The target is nucleoside 2-deoxyribosyltransferase from Microbacterium: MLIYIAGPMTGLPEFNYPAFRSAAAELSERGFEVEDPSTNENPTPGDYHGWLRAGLAQLIRCDAVALLDGWEASGGARLEVNVAATLGLRVAPLDAWLAQARQEITA

The starting binder is a nanobody (VHH) of 117 residues: EVQLVESGGGLVQPGRSLTLSCAASGFTVSNAFMGWYRQAPGKQRELVAAILNGLIKYADSVKGRFTISRDNAKNSIYLQMNSLRPEDTALYYCAADTDYYGDDMYWGQGTQVTVSS

Predicted complex (target, then binder):
């Protein structure tokens, strides 16, 4: 099961990358495959749409989404959640995925 | 034109309930991120509850007491506020992200909720 990590980046220290990397590590330890947008090469600095296109390209290959705390305040995360829900992907908070450890999550 | 109109605020005693309503126009609530926010005097505006598709988020301070809901037929969202406390006193805003561009959202004018003995 390939899980996309969605959450706030802009306006947080270090673009909140430590939170993304920690979530990716915990999900990987629990046997999930992970797409972590914090590992993407940034397009041009300040290119919001380029960054968003890269995240969406990762998302559409995934089976599910794990949400970091604060996602509701991030326009990019809100868009990603909306796209994921429209595509029928399973969307849940990180804690819910971690509680389901060792289980394959199917629709 | 996007418009959000809140109603249902008022003065209530602690322990009582209120229901807030937000009527939306210019977009379909089922396709949008919708939320209730509040701002008390001298404080920053804070999330109370949000709904996007089937996903709901509550602030920790209101979990178990407040319930957000959506009525697609009336193009509206609601906030059921139970067991109200004086610290819930604030101006309550309805907000929407309809175009998913940046962090900005559309905001209503707000409805005052005052919880006092």
């Amino acid at each position: 099961m390939l899980i996309y990590i969605a959450g706030p980046m802009t306006g947080l220290p270090e673009f909140n990358y430590p939170a993304f990397r920690s979530a990716a590590a915990e999900l990987s330890e629990r046997g999930f495959e992970v797409e972590d947008p914090s590992t993407n090469e940034n397009p041009t600095p300040g290119d919001y749409h380029g960054w968003l296109r890269a995240g969406l390209a990762q998302l559409i290959r995934c089976d599910a989404v794990a949400l970091l705390d604060g996602w509701e305040a991030s326009g990019g995360a809100r868009l990603e959640v909306n796209v994921a829900a429209t595509l029928g992907l399973r969307v849940a908070p990180l804690d819910a995925w971690l509680a389901q450890a060792r289980q394959e999550i199917t629709a | 034109e996007v418009q959000l109109v809140e109603s249902g605020g008022g003065l209530v005693q602690p322990g009582r309930s209120l229901t807030l309503s937000c009527a939306a126009s210019g977009f379909t609530v089922s396709n949008a991120f919708m939320g209730w926010y509040r701002q008390a005097p001298g404080k920053q505006r804070e999330l109370v509850a949000a709904i996007l598709n089937g996903l709901i988020k509550y602030a920790d301070s209101v979990k178990g007491r407040f319930t957000i809901s959506r009525d697609n037929a009336k193009n509206s969202i609601y906030l059921q506020m139970n067991s109200l406390r004086p610290e819930d006193t604030a101006l309550y805003y309805c907000a929407a992200d309809t175009d998913y561009y940046g962090d900005d959202m559309y905001w209503g004018q707000g409805t005052q909720v005052t919880v006092s003995s």

Residues are numbered sequentially along each chain, not by an antibody scheme. The site is mostly helical. It includes the target's charged Glu72 and Arg78, its polar Asn82, and nonpolar surface from Trp71, Leu79, Val81 and Ala85. The nanobody's CDR3 loop gathers around Arg78, while CDR1 and CDR2 cover Trp71, Glu72 and their surroundings. All structures and outcomes here are predictions from a structural model, plausible but never checked by experiment.

Q: The first step mutates the binder's Asp97 to Asn, in CDR3. What happens when the shape stays and the charge goes?

A: Predicted affinity falls sharply. Asp97 lies against the target's Arg78 and forms a salt bridge with it, whereas the Asn variant cannot be placed on the target with confidence. Since the two side chains are nearly the same size, the likely cause is the loss of the negative charge that complements the arginine. Asp97 stays.

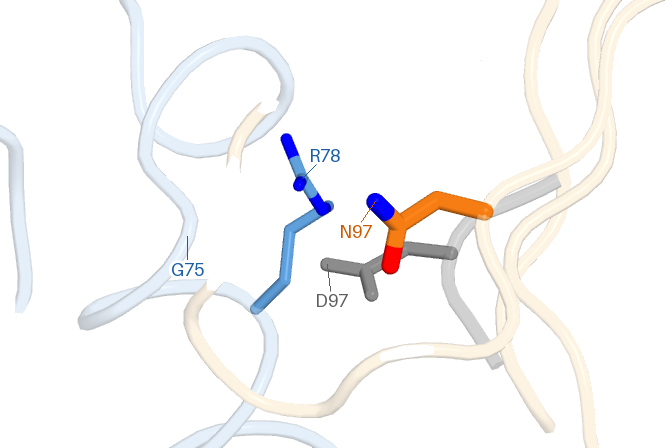
Asp97 to Asn beside the target's Gly75 and Arg78, with the old side chain gray, the new one orange and target residues blue. In every panel, a dashed line is a polar contact in that particular model; the text goes by what most predictions agree on, which may be fewer bonds.

Q: Also in CDR3, the binder's Tyr100 is changed to Val. How does this compare with the start?

A: The variant is expected to be a weaker binder and is set aside. Tyr100 spreads across the target's Arg78, Leu79 and Asn82, and with Val the model finds no reliable binding arrangement. A short, branched side chain probably cannot cover the stretch of helix that the aromatic ring does.

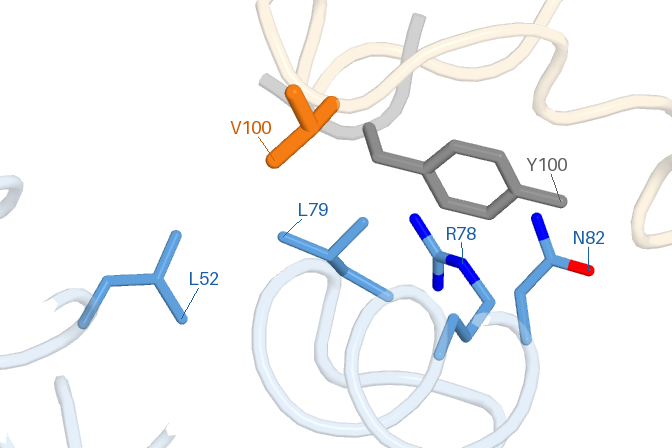
Tyr100 to Val, with the target's Leu52, Arg78, Leu79 and Asn82.

Q: What does mutating Asn53 to Glu do in the binder's CDR2?

A: The score hardly moves, so Asn remains. Both side chains rest against the target's Ala85. Alanine's methyl group offers nothing for a charge to pair with, and the longer, acidic side chain picks up no new partner.

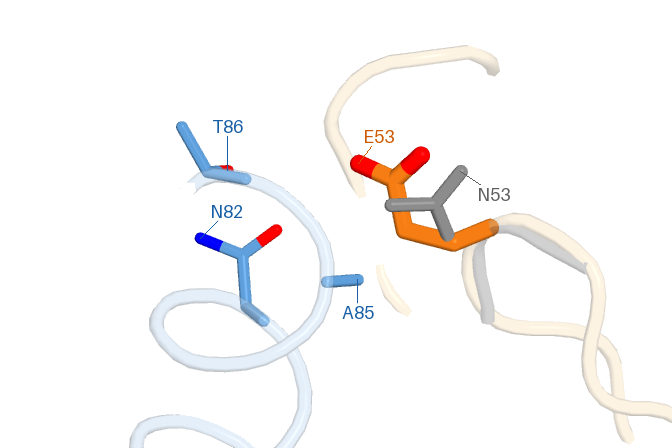
Asn53 to Glu, near the target's Asn82, Ala85 and Thr86.

Q: Asp104 to Tyr replaces an acid in the binder's CDR3 with an aromatic ring. What is the effect?

A: Predicted affinity is about the same, and the mutation is not kept. Either residue only grazes the target's Arg78, which may be why so different a side chain is tolerated. The neighboring binder residue, Asp103, loses its backbone hydrogen bond to Arg78 at no evident cost.

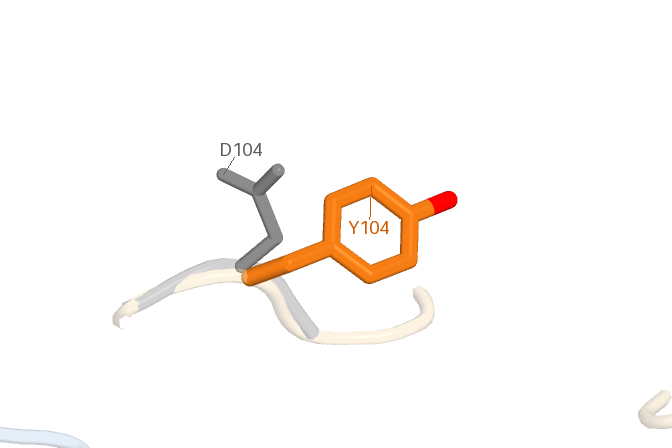
Asp104 to Tyr, with no target residue near enough to be drawn.

Q: Next, the binder's Leu52 is changed to Met, in CDR2. How does a more flexible hydrophobic side chain fare?

A: The calculation has no real preference. Leu52 touches the target's Trp71 and Val81. Met keeps both and also reaches Asn82, while the binder's Leu55 gains contact with the target's Val91. Extra contacts do not necessarily make a better design, and the start remains the best design so far.

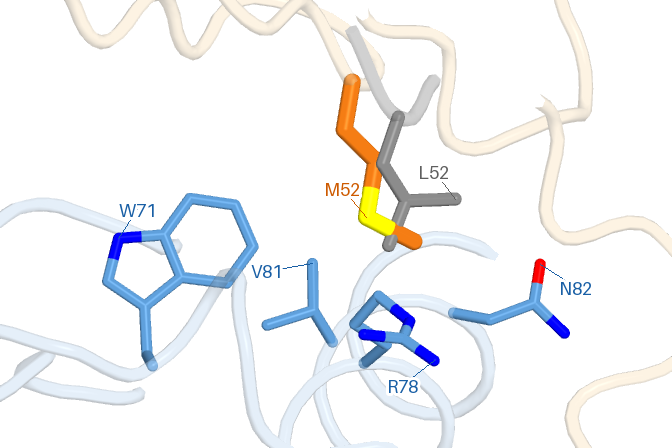
Leu52 to Met, among the target's Trp71, Arg78, Val81 and Asn82.

Q: What follows from mutating the binder's Lys57 to Tyr, further along CDR2?

A: This mutation is disfavored by the calculation. Lys57 forms salt bridges with the target's Asp69 and Glu72, and lies along the latter. With Tyr, the binder's placement becomes uncertain. A neutral ring cannot supply the positive charge that this acidic patch appears to prefer, and Lys is retained.

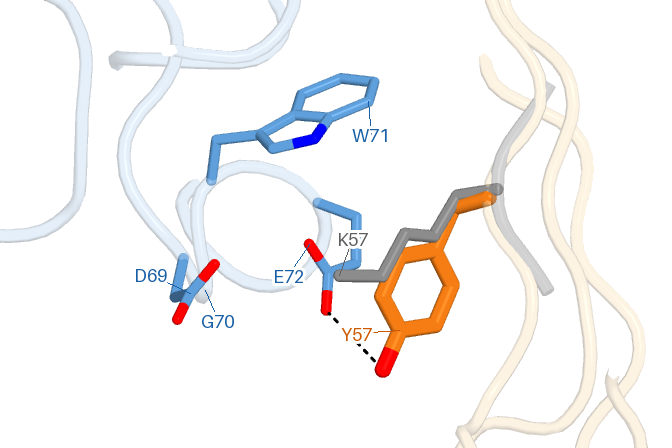
Lys57 to Tyr, with the target's Asp69, Gly70, Trp71 and Glu72.

Q: Back in the binder's CDR3, Tyr101 to Glu exchanges a ring for an acid. How does the design respond?

A: Predicted affinity rises. Tyr101 only brushes the target's His49, but Glu forms a hydrogen bond with it. A carboxylate is a good acceptor for a histidine NH, so a marginal contact plausibly becomes a useful one. The binder's Asn53 also gains a hydrogen bond to the target's Asn82. The Glu101 variant becomes the best design so far.

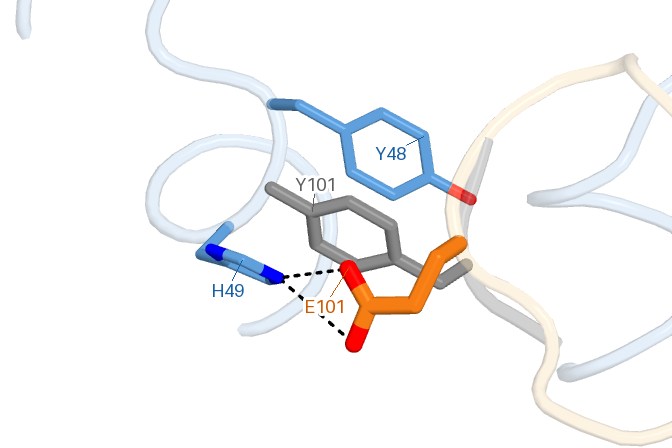
Tyr101 to Glu, beside the target's Tyr48 and His49.

Q: With Glu101 in place, what comes of mutating its CDR3 neighbor Gly102 to Ile?

A: The result is inferior by the score. Gly102 uses its backbone to hydrogen bond with the target's Tyr48 and Arg78. Ile makes neither bond and scarcely reaches Tyr48, and the binder's Asp103 loses its backbone bond to Arg78. Glycine can adopt conformations that branched residues resist, so the loop probably needs it to approach closely. Gly102 stays.

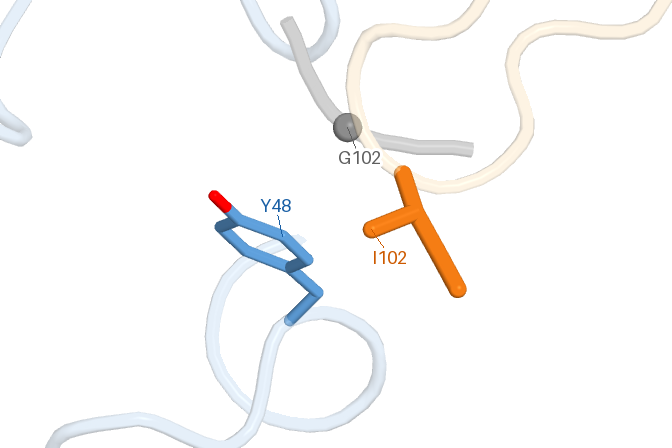
Gly102 to Ile, next to the target's Tyr48.

Q: This step changes the binder's Leu52 to Val, shortening the CDR2 side chain by one carbon. What is the outcome?

A: The variant is expected to be a much stronger binder, and Val52 is carried forward. In the Glu101 design, Leu52 contacts the target's Arg78, Val81 and Asn82, while Val touches only Asn82. Around it, the binder's Asn53 gains hydrogen bonds to the target's Thr86 and the backbone of Asn82, and the binder's Leu55 meets Val81, though Tyr100 in CDR3 no longer packs against Asn82. The smaller residue may let CDR2 settle more comfortably against the helix.

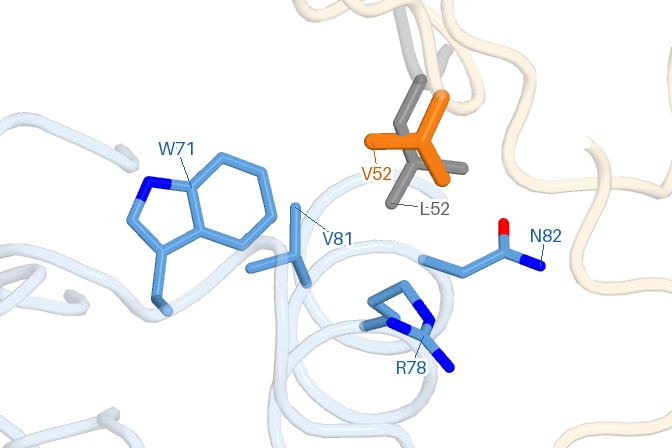
Leu52 to Val, among the target's Trp71, Arg78, Val81 and Asn82.

Q: In the binder's CDR1, Phe33 to Trp enlarges an aromatic ring. How does that compare with the best design so far?

A: It is strongly disfavored by the calculation. Phe33 sits against the target's Trp71, Glu72 and Arg78, and Trp keeps only the last two. The binder's Leu55 also shifts from the target's Val81 to Ala85. The double ring seems too bulky for this spot and may displace CDR2, so Phe is kept.

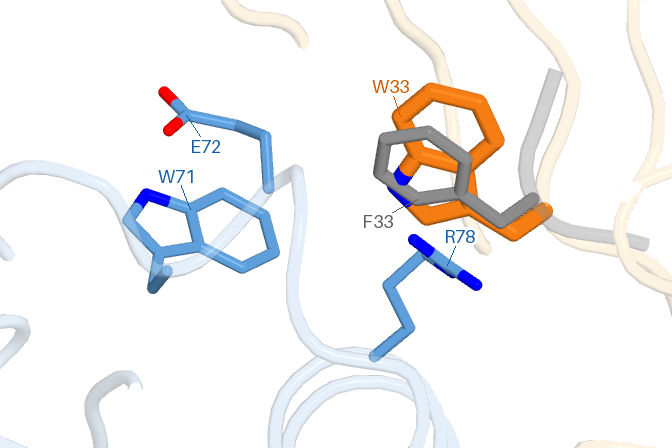
Phe33 to Trp, with the target's Trp71, Glu72 and Arg78.

Q: What happens on mutating the binder's Leu55 to Val, in CDR2?

A: The new design is superior by the score, and Val55 joins Val52 and Glu101. Both Leu and Val contact the target's Val81 and Val91, so the contacts do not explain the gain. Possibly the more compact side chain covers the same nonpolar patch with less strain.

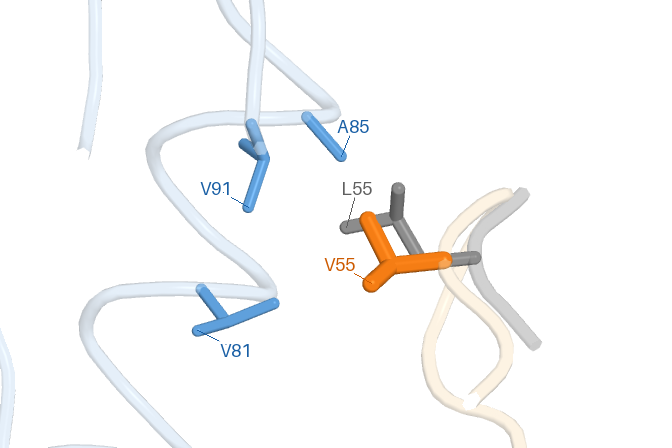
Leu55 to Val, near the target's Val81, Ala85 and Val91.

Q: On this design, the binder's Lys57 is changed to His, in CDR2. What does the model predict?

A: Predicted affinity falls, and Lys stays. Here Lys57 lies against the target's Trp71 and Glu72 and forms a salt bridge with Glu72, whereas His retains only Trp71. The binder's Val52 also loses touch with Trp71, although its neighbor Asn53 gains packing against the target's Asn82. Histidine is shorter and mostly uncharged at neutral pH, so this result, like that for Tyr, suggests a need for a long, positive side chain.

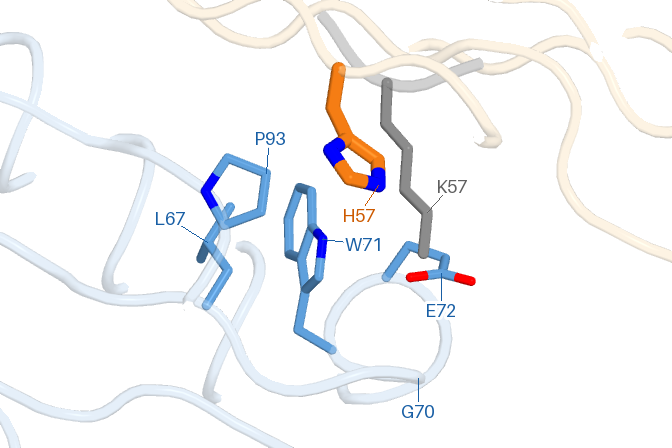
Lys57 to His, with the target's Leu67, Gly70, Trp71, Glu72 and Pro93.

Q: Asn53 to Val makes a polar position in the binder's CDR2 hydrophobic. What difference does that make?

A: Very little, by the score, and Asn is retained. Asn53 touches the target's Ala85 and hydrogen bonds to Thr86 and to both the side chain and backbone of Asn82. Val simply rests on Asn82 and Ala85, while the backbone of the binder's Asn31 picks up a bond to Asn82. These contacts may compensate, or the original bonds may be worth little, since polar groups must give up water to form them.

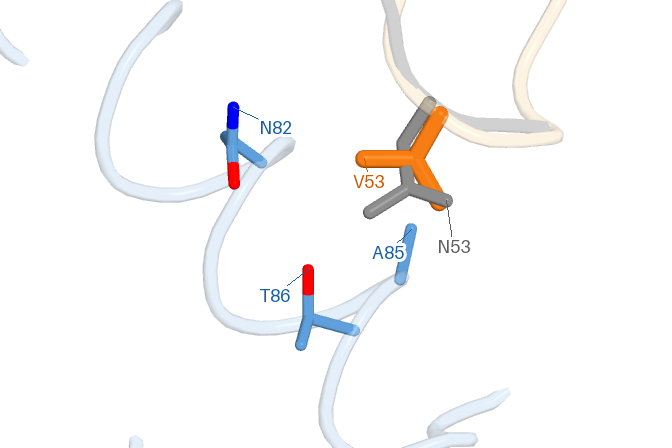
Asn53 to Val, near the target's Asn82, Ala85 and Thr86.

Q: Now that the binder carries Val55, what results from changing Val52 back to Leu in CDR2?

A: A weaker binder is expected. In the best design so far, Val52 contacts the target's Trp71, Val81 and Asn82, and Leu exchanges Trp71 for Arg78. The binder's Asn53 loses its bond to the backbone of Asn82, and its Tyr100 trades a hydrogen bond with Asn82 for packing. A regained salt bridge from the binder's Lys57 to the target's Asp69 is not enough to compensate. Val again appears to fit better, and it stays.

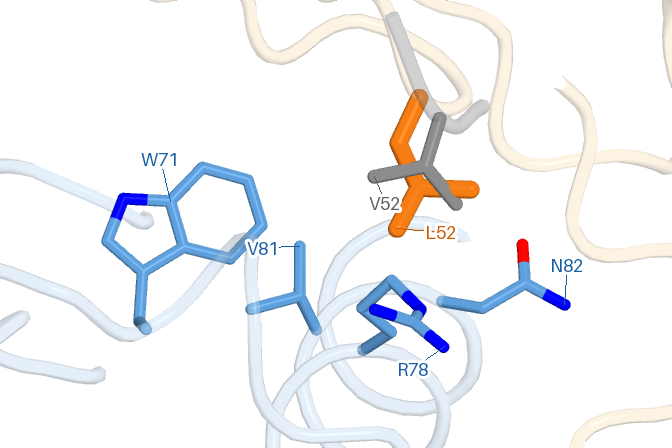
Val52 to Leu, among the target's Trp71, Arg78, Val81 and Asn82.

Q: Asp103 to Asn removes a negative charge from the binder's CDR3. How does this step turn out?

A: Predicted affinity holds steady, and Asp is left in place. Both residues hydrogen bond to the backbone of the target's Gly75 and use their own backbone to bond with Arg78. Neither interaction requires a charge. That probably explains the contrast with the binder's Asp97, where the same substitution removes one partner of a salt bridge.

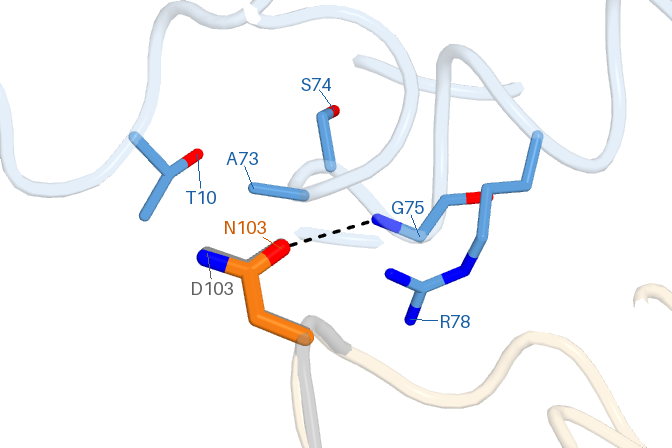
Asp103 to Asn, with the target's Thr10, Ala73, Ser74, Gly75 and Arg78.

Q: What is the effect of mutating the binder's Tyr100 to Arg, in CDR3?

A: The calculation disfavors it. Tyr100 now lies against the target's Arg78 and Leu79, hydrogen bonds to Asn82, and bonds through its backbone to Tyr48. Arg makes no consistent contact with the target, perhaps because Arg78 repels it. Taken with the Val result, this suggests that the position suits a broad, neutral ring. Tyr remains.

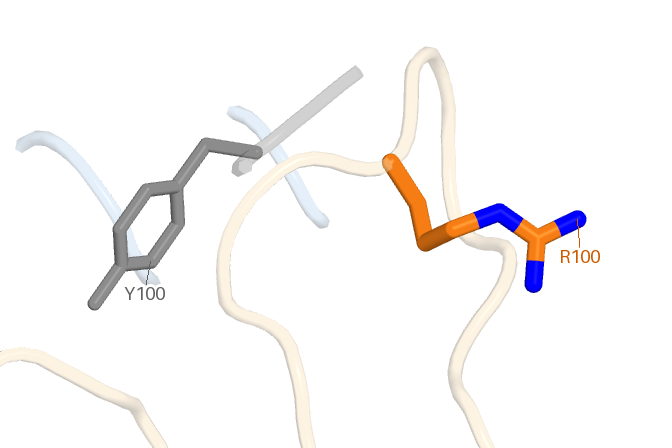
Tyr100 to Arg, with the old binder laid onto the new pose and no target residue close enough to be drawn.

Q: Val52 to His puts a polar ring into the binder's CDR2. How does it fare?

A: It is far inferior by the score and is dropped. His keeps Val's contacts with the target's Trp71, Val81 and Asn82, touches Arg78 and hydrogen bonds to its backbone. The binder's Val55, Lys57 and Tyr100 gain contacts too, but its Asn53 loses every hydrogen bond to the target's Asn82 and Thr86. Since Val at position 53 does without those bonds, their loss alone is an unlikely explanation. The ring may crowd the loop or bury polar atoms unfavorably.

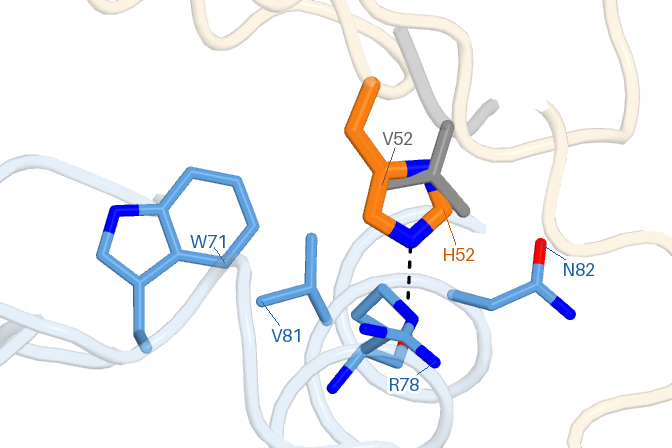
Val52 to His, among the target's Trp71, Arg78, Val81 and Asn82.

The best design overall carries Leu52 to Val, Leu55 to Val and Tyr101 to Glu. Its predicted affinity is far above that of the start, and its interface is modelled with confidence.

Its sequence is: EVQLVESGGGLVQPGRSLTLSCAASGFTVSNAFMGWYRQAPGKQRELVAAIVNGVIKYADSVKGRFTISRDNAKNSIYLQMNSLRPEDTALYYCAADTDYEGDDMYWGQGTQVTVSS

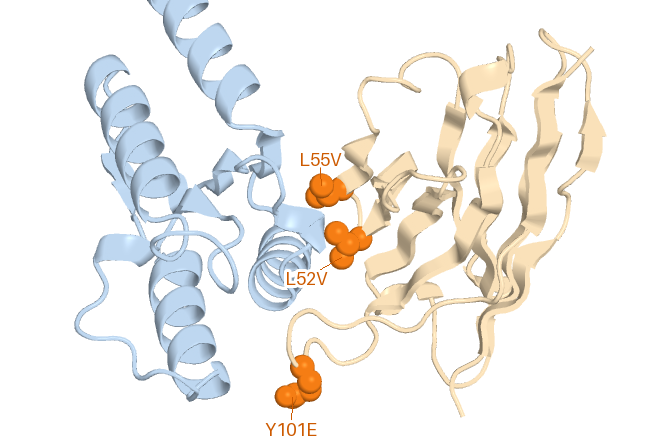
The whole final complex, with the target pale blue, the binder pale orange and the side chains that differ from the start as orange spheres.

Against this target, the predictions favor a binder that answers the charges at the site, with an acid at position 97 for the target's Arg78 and lysine at 57 for its Glu72. They favor Phe at 33 and Tyr at 100 packed against that same arginine, Glu at 101 to hydrogen bond with the target's His49, and Gly at 102 to bring the backbone up to its Tyr48. In CDR2, compact valines are preferred at 52 and 55, facing the target's Trp71, Val81 and Val91. The binder's Leu47 and Met105 also touch the target but are untested, while positions 53, 103 and 104 tolerate the substitutions tried.

The changes to avoid, by these predictions, are removing the charge at binder position 57 or 97, adding bulk at 33, 52 or 102, and replacing the ring at 100 with a small or positive side chain. Matching size and charge appears to matter more at this site than adding contacts.